A binder to this site on the bacterial G/U mismatch-specific uracil-DNA glycosylase faces a mixed chemical problem. Helical surface lies beside a long stretch of loop, where methionines and aromatic rings are interspersed with charged side chains and exposed backbone. An antibody Fv must cover the nonpolar parts while compensating any polar groups it cuts off from water.

Target sequence: MVPDIIAPGLDVLFVGYNPGVASDSQSHHFAGPGNLFWALLVDSQFTPYRLRPENDRDLLLFRLGITNIVDRMTPSSTDLSLQEMSQGAQGLAEKIRQFQPKIVCFLGKDIFRAFMGYKRSMPVSWGYVMADNRDGPGFFVAPNPSRRSTIPYGLRLYYFRSLANIVRYGVHPHIMP

Starting Fv: VH: QVQLQESGPGLVKPSETLSLTCTVSGFISDRYEFHWVRQAPGKGLEWLGVINYKGVTPYNTPFTSRLTISVDTSKNQFSLKLSSVTAADTAVYYCARSNNGYFAHWGQGTLVTVSS VL: EIVLTQSPDFQSVTPKEKVTITCRASQSVTFRLHWYQQKPDQSPKLLIKHATTLESGIPSRFSGSGSGTDFTLTINSLEAEDAATYYCQQDFGDIDTFGQGTKLEIK

Computed backbone of the complex, before any changes:
Amino acid sequence: MVPDIIAPGLDVLFVGYNPGVASDSQSHHFAGPGNLFWALLVDSQFTPYRLRPENDRDLLLFRLGITNIVDRMTPSSTDLSLQEMSQGAQGLAEKIRQFQPKIVCFLGKDIFRAFMGYKRSMPVSWGYVMADNRDGPGFFVAPNPSRRSTIPYGLRLYYFRSLANIVRYGVHPHIMP
Amino acid sequence: QVQLQESGPGLVKPSETLSLTCTVSGFISDRYEFHWVRQAPGKGLEWLGVINYKGVTPYNTPFTSRLTISVDTSKNQFSLKLSSVTAADTAVYYCARSNNGYFAHWGQGTLVTVSS
Amino acid sequence: EIVLTQSPDFQSVTPKEKVTITCRASQSVTFRLHWYQQKPDQSPKLLIKHATTLESGIPSRFSGSGSGTDFTLTINSLEAEDAATYYCQQDFGDIDTFGQGTKLEIK
């Protein structure tokens, strides 16, 4: 079981799929060997130095948080059932209502689909999701930092930097799709 | 406030293609899915399929060989084509927008009659 | 395909009574079950979303309960304007489905 890193006043709440084996055994987020999350945070300048999994709670000092859509540990996110993802989406919506982060960053397209109630085959773009009202959190879809993803590091970093820029400077209406 | 409006011919001959357009006004976002739902006279609601502005739709199983749903993003329009129609396809056709799985916004519906 | 079976198909009811309509899913849909009211010659109107959440603008006499496979729509103290057909709908599967409908008439 990995406790959420969550508090009121967050700039970004990151949402992963589920704890992996290393993360669960250490009770720290993104602790798996080869996971790129911490490198992406420092390389995108979200944090001024590279945090280690054992210091994951220090994210709150930077107004950043972490949760997962499913709390159960699995070796792979491909082991998650549709029913678990659906139930997790409901729980995530309650956390978002309670803690009111400015932006929710989904670390994978399937997490976003599950949260939004989209069909599994419905296309989703990376990046900021335009909203029709100003009262709720912004949504952002970023590549999964897992080493199992085949997405090149440079593309993952591009989106993490895009998110960091939105936090610092706001959303530009002319941002390309 | 989003508004949805169905348009198209009200009468279609058997074996021909039923063709409808849903025009969407108001705020448009890829957060939403757009659906076609029909209702034969005196019968219940039947879901046909869904699309967003990126395209790609799942169709309801009985319609996979006859149904095409498409989008024209330049006109904020979603289209329905149902080929090889019979009298069983006579229905009121609705377009609807979903947000997180439920349909809070519906068009007025348009009756399409399949008759010689 | 997830089949939704409503009960009853038809009910004649007296104003001020409590009315209960059930919807049973052929497999678990978690919380992804929604309720609609449809009056003659009108589009369906959303009443309850995600099993239990009342839609904005809907009278509080309407409520929803249940999860998984068994769901209930309740109308406390029925009013004459509630005479309509009621549908459940699920969005858990890749194919959305509706129940067959429940028609309520006022005695």

Residues are numbered sequentially along each chain, not by an antibody convention. Binder residues are marked VH or VL, and unmarked residues belong to the target. All structures and effects on binding described here are computed predictions, not laboratory measurements. Each variant is made from, and compared with, the best design so far, called the parent sequence.

## Variant 1: VH R31V and VL D94W

VH R31, in CDR-H1, lies against M116, V129, A131 and F139, and its backbone hydrogen-bonds to Y118. VL D94, in CDR-L3, only grazes K119 and R120. The variant is far inferior by the score. No reliable complex is predicted, and either mutation could be responsible.

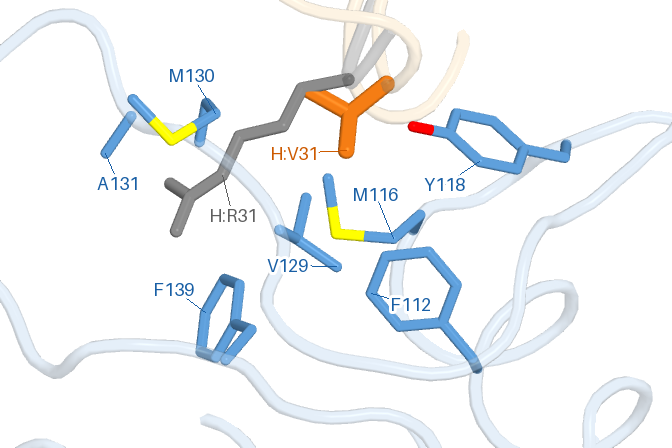
VH R31V overlaid on the parent pose near M116, Y118 and F139, with the old side chain gray, the new one orange and target residues blue. Only one of the repeated predictions is pictured each time, with dashes for its possible hydrogen bonds; the discussion ignores those that don't recur across predictions.

## Variant 2: VL D94K

Lysine replaces the same aspartate beside K119 and R120. This charge reversal alone is far inferior by the score, leaving the binding pose uncertain. The two basic target residues probably favor a negative neighbor even with little direct contact.

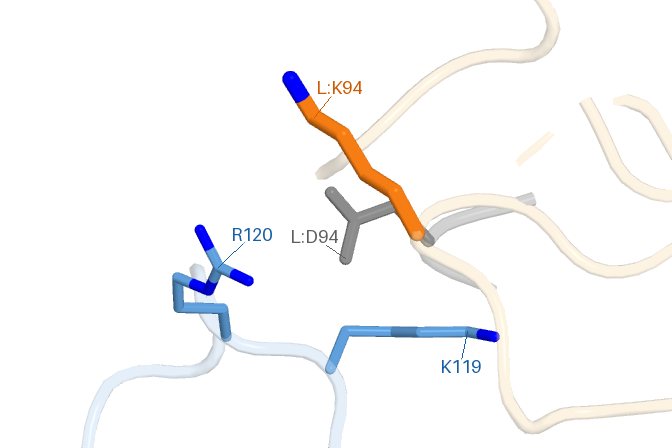
VL D94K beside K119 and R120.

## Variant 3: VH F27R and VL D94T

VH F27, which rests on A131 and D132, becomes arginine, while VL D94 near the basic pair becomes threonine. By the score, the result is far inferior, and it has no dependable pose. Loss of the negative charge may again matter, but cannot be separated from loss of the ring.

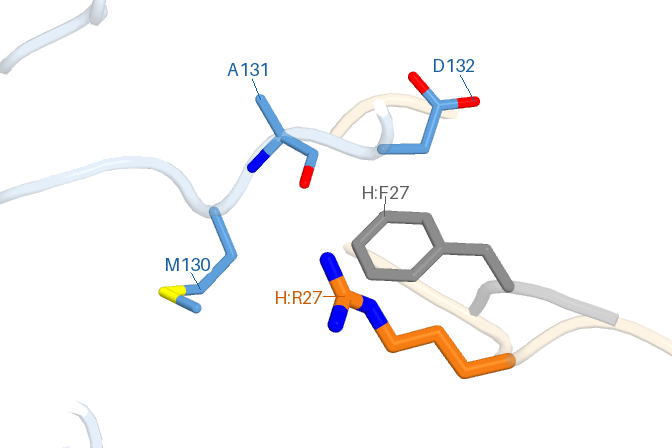
VH F27R overlaid on the parent pose near M130, A131 and D132.

## Variant 4: VH V56S and VH N100M

VH V56, in CDR-H2, contacts P123. VH N100, in CDR-H3, lies against M116 and hydrogen-bonds to the backbones of F115 and M116. The variant is far superior by the score and becomes the parent sequence.

VH M100 gives up those hydrogen bonds and settles against F115, while VH S56 only brushes P123. In CDR-H1, VH S29 loses its bond to the M130 backbone. Methionine plausibly suits the nonpolar surface of F115, although neither mutation is tested alone.

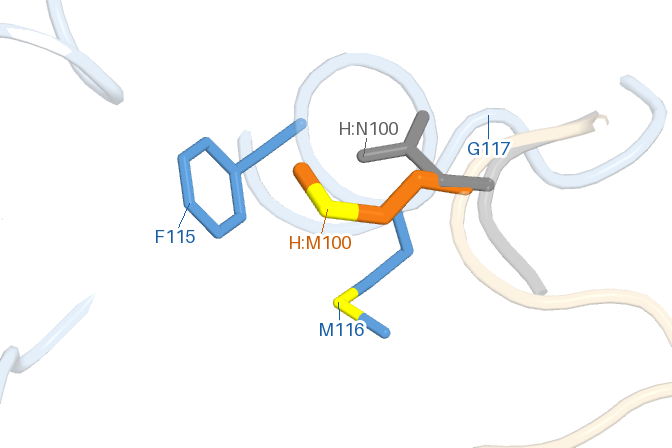
VH N100M with F115, M116 and G117.

## Variant 5: VL F31I and VL D96G

VL F31 covers the helical residues S86 and Q90, and VL D96 forms a salt bridge with K119. Replacing both is far inferior by the score. No convincing complex emerges. Glycine cannot keep the salt bridge, a plausible cause, though the isoleucine may contribute.

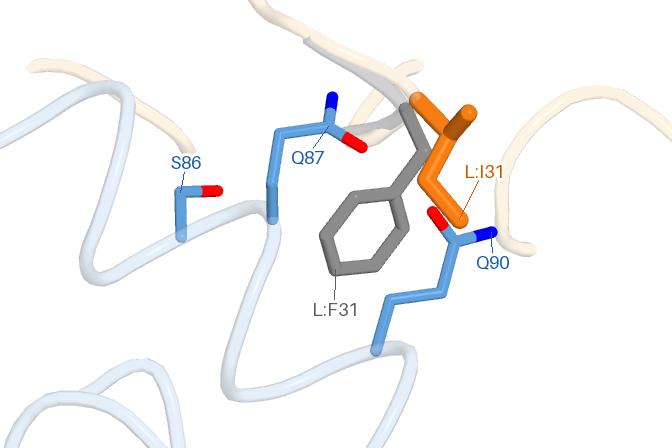
VL F31I overlaid on the parent pose near S86, Q87 and Q90.

## Variant 6: VH V50T

VH V50, in marginal contact with K119, trades a methyl group for a hydroxyl. The score rates this variant inferior. The threonine meets M122, but hydrogen bonds disappear between VH N52 and the P123 backbone, and between the VL D91 backbone and K119. A polar group here may disturb the neighboring fit.

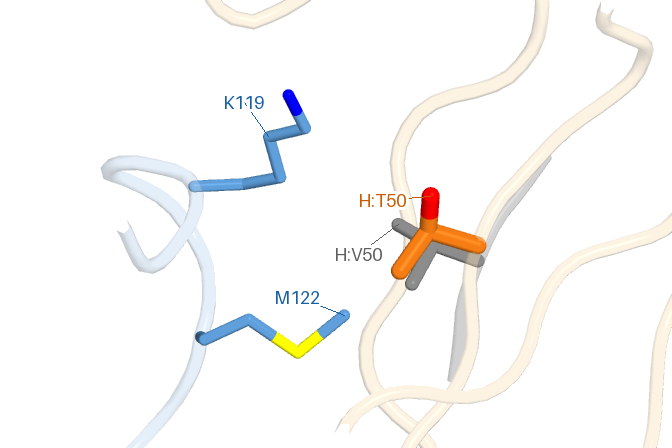
VH V50T with K119 and M122.

## Variant 7: VH I51W

Tryptophan replaces VH I51, which scarcely reaches M122. The variant is inferior by the score. The new ring finds no consistent target contact, and the hydrogen bonds from VH Y32 to D132 and VH N52 to P123 are lost. Its bulk probably shifts the surrounding binder loops.

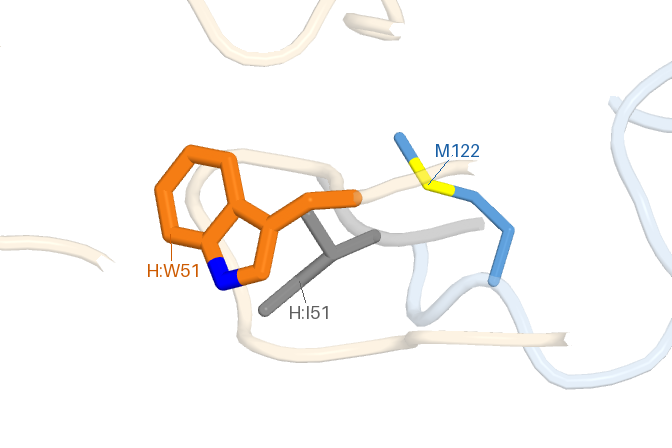
VH I51W near M122.

## Variant 8: VH S29V

VH S29, now only lightly touching M130, becomes valine. This mutation is superior by the score and is carried forward. The valine nestles against M130 and A131, VH D30 gains contact with V129 and M130, and VH R31 forms a backbone-to-backbone hydrogen bond with M130. A small nonpolar group appears to seat CDR-H1 better along the target loop, despite loss of the bond from VH N52 to P123.

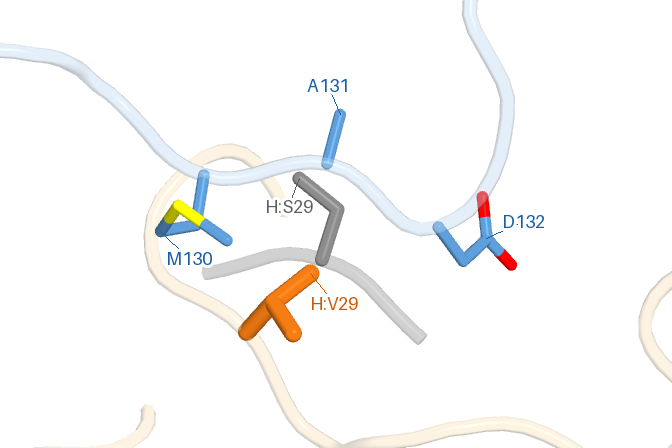
VH S29V beside M130, A131 and D132.

## Variant 9: VL S28F and VL G93Y

VL S28 hydrogen-bonds to Q83 through both side chain and backbone, and the VL G93 backbone bonds to K119. With aromatic residues at both positions, the design is far inferior by the score. VL Y93 keeps the K119 bond, but VL F28 merely skims Q87. Losing the Q83 bonds and nearby helix packing is a likely cost, although the tyrosine may share the blame.

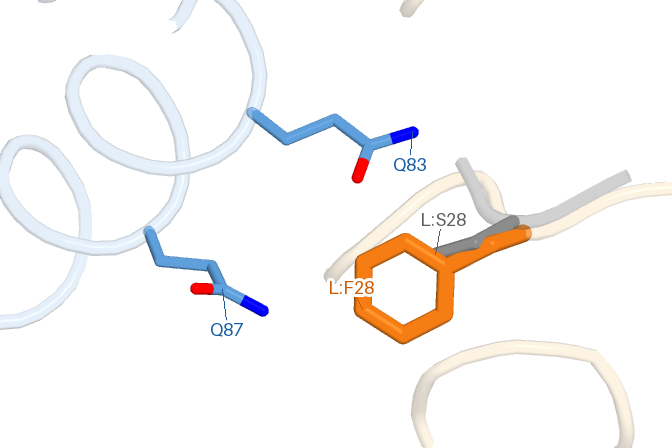
VL S28F with Q83 and Q87.

## Variant 10: VH Y32F and VL R32L

VH Y32 lies on A131 and D132 and hydrogen-bonds to the latter. VL R32 bonds to S86 and the A114 backbone. The double mutation proves far inferior by the score, with no trustworthy pose. Both replacements remove hydrogen-bond donors, and either loss could matter.

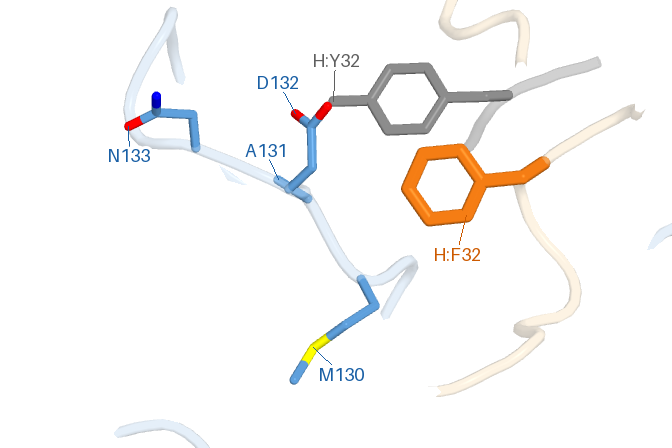
VH Y32F near M130, A131, D132 and N133.

## Variant 11: VH R31G and VH E33F

VH R31 spans M116, A131 and F139 while its backbone bonds to Y118 and M130. VH E33 leans on Y118. By the score, the variant is far inferior, and its placement is unresolved. Glycine removes packing surface and may loosen the loop, while phenylalanine may crowd Y118, but their effects are not separated.

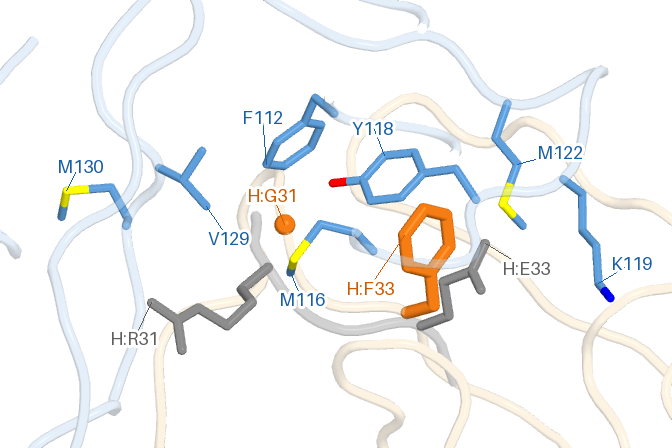
VH R31G and VH E33F among M116, Y118, M122 and M130.

## Variant 12: VH Y32R

Arginine replaces the tyrosine that covers A131 and bonds to D132. The outcome is far inferior by the score, and no reliable complex forms in the prediction. A charge complementary to D132 apparently cannot substitute for a hydroxyl held on a rigid ring.

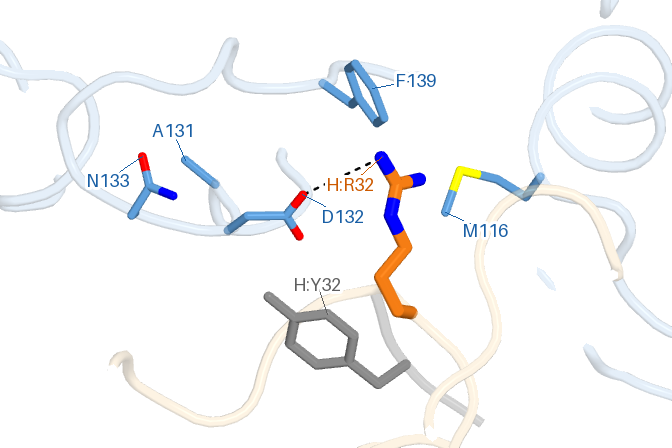
VH Y32R near M116, A131, D132 and F139.

## Variant 13: VH Y32F

Here the same tyrosine loses only its hydroxyl, the group that bonds to D132. This variant is far inferior by the score. The ring leaves A131 and D132 and just grazes Y118. The salt bridge from VH R97 to D132 also disappears, as does the backbone bond from VH R31 to M130. The hydroxyl seems to organize this polar network, and its loss could suffice to explain variant 10.

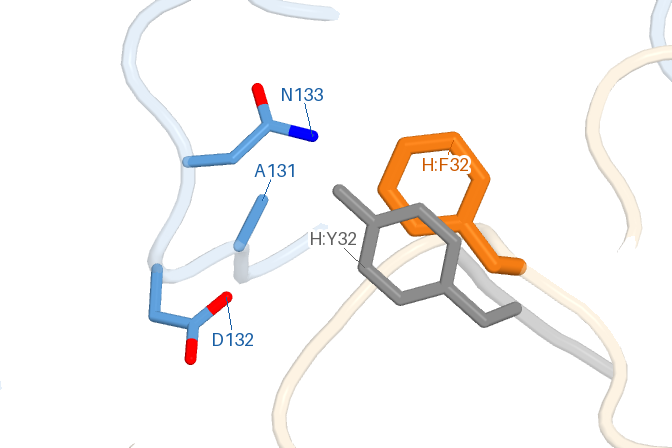
VH Y32F with A131, D132 and N133.

## Variant 14: VL F31H and VL D91G

VL F31 contacts S86, A89 and Q90, whereas VL D91 hardly touches G117 and K119. The pair of mutations is superior by the score and enters the parent sequence. VL H31 retains only the Q90 contact, and VL G91 remains marginal. Elsewhere, VH N52 closes against P123 and regains its hydrogen bond to that backbone. Contacts at the mutated positions do not explain the gain.

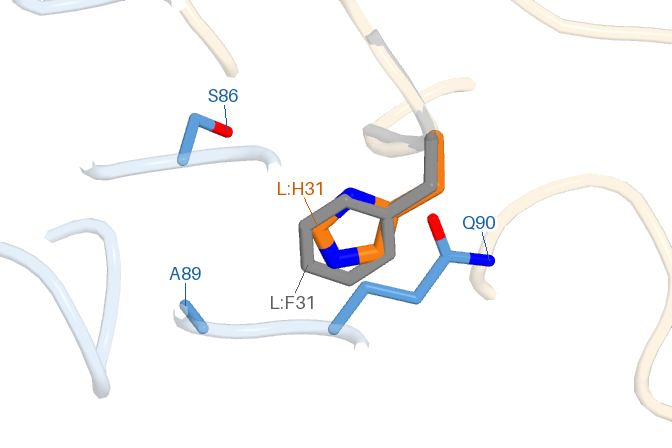
VL F31H beside S86, A89 and Q90.

## Variant 15: VL S28T

A methyl group is added to VL S28, the hydrogen-bonding partner of Q83. The variant is about equal by the score and is not retained. Threonine rests against Q83 without the hydrogen bonds, while VH Y32 gains a bond to D132. These changes may offset one another.

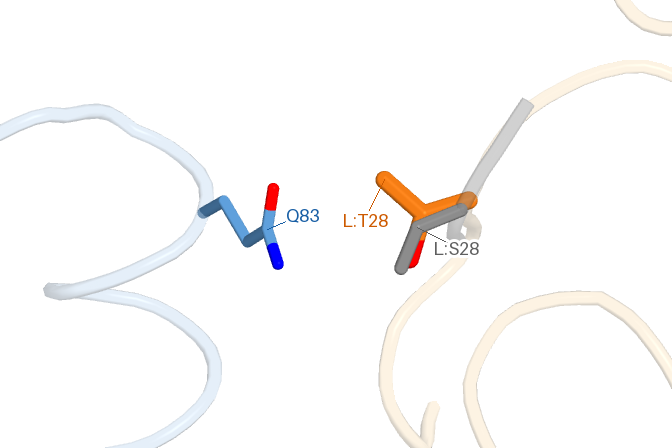
VL S28T beside Q83.

## Variant 16: VL H31F

VL H31, lying on Q90, reverts to phenylalanine. By the score the two designs are comparable, so histidine stays. The phenyl ring reaches A89 as well as Q90 without evident benefit. This suggests that VL D91G supplies the gain in variant 14, perhaps by removing a poorly satisfied charge or relaxing CDR-L3.

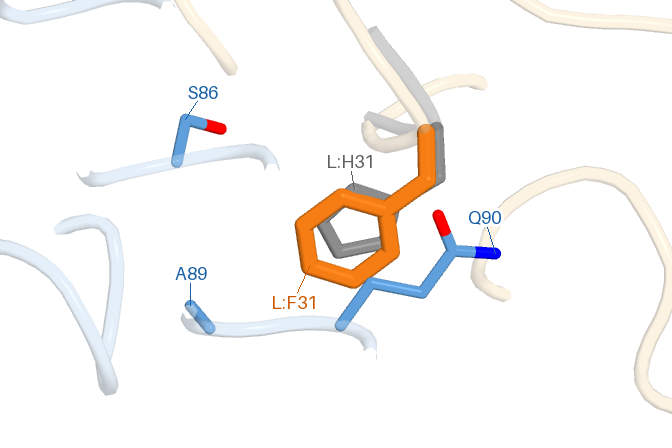
VL H31F with S86, A89 and Q90.

## What the site asks of a binder

Variant 14 is the best design, far superior to the start by the score and with a confidently predicted interface. It carries VH S29V, VH V56S, VH N100M, VL F31H and VL D91G.

Its sequence: VH: QVQLQESGPGLVKPSETLSLTCTVSGFIVDRYEFHWVRQAPGKGLEWLGVINYKGSTPYNTPFTSRLTISVDTSKNQFSLKLSSVTAADTAVYYCARSNMGYFAHWGQGTLVTVSS VL: EIVLTQSPDFQSVTPKEKVTITCRASQSVTHRLHWYQQKPDQSPKLLIKHATTLESGIPSRFSGSGSGTDFTLTINSLEAEDAATYYCQQGFGDIDTFGQGTKLEIK

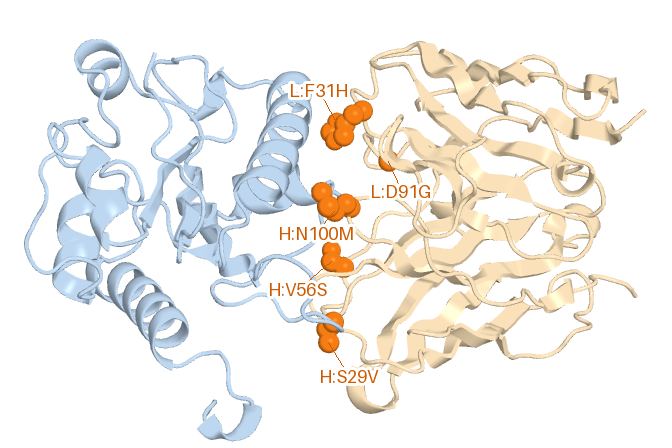
The final complex, with the target pale blue, the binder pale orange and side chains that differ from the start as orange spheres.

Along the target loop from V129 to D132, the predictions favor a small nonpolar residue at VH 29, the long arginine at VH 31, and tyrosine at VH 32, with VH R97 pairing with D132. They also favor methionine at VH 100, over F115 and M116, together with serine at VH 56. Opposite K119 and R120 they favor acidic residues at VL 94 and probably VL 96, although glycine appears preferable at VL 91. At the helix, the favored design offers hydrogen bonds to Q83 and S86 from VL S28, VL T30 and VL R32, while VL 31 accepts histidine or phenylalanine.

The predictions disfavor removing the VH Y32 hydroxyl, reversing the charge at VL 94, adding polarity at VH 50 and adding bulk at VH 51. The case for keeping VH R31, VL R32 and VL D96 is less direct, resting on their modelled contacts and on paired mutations.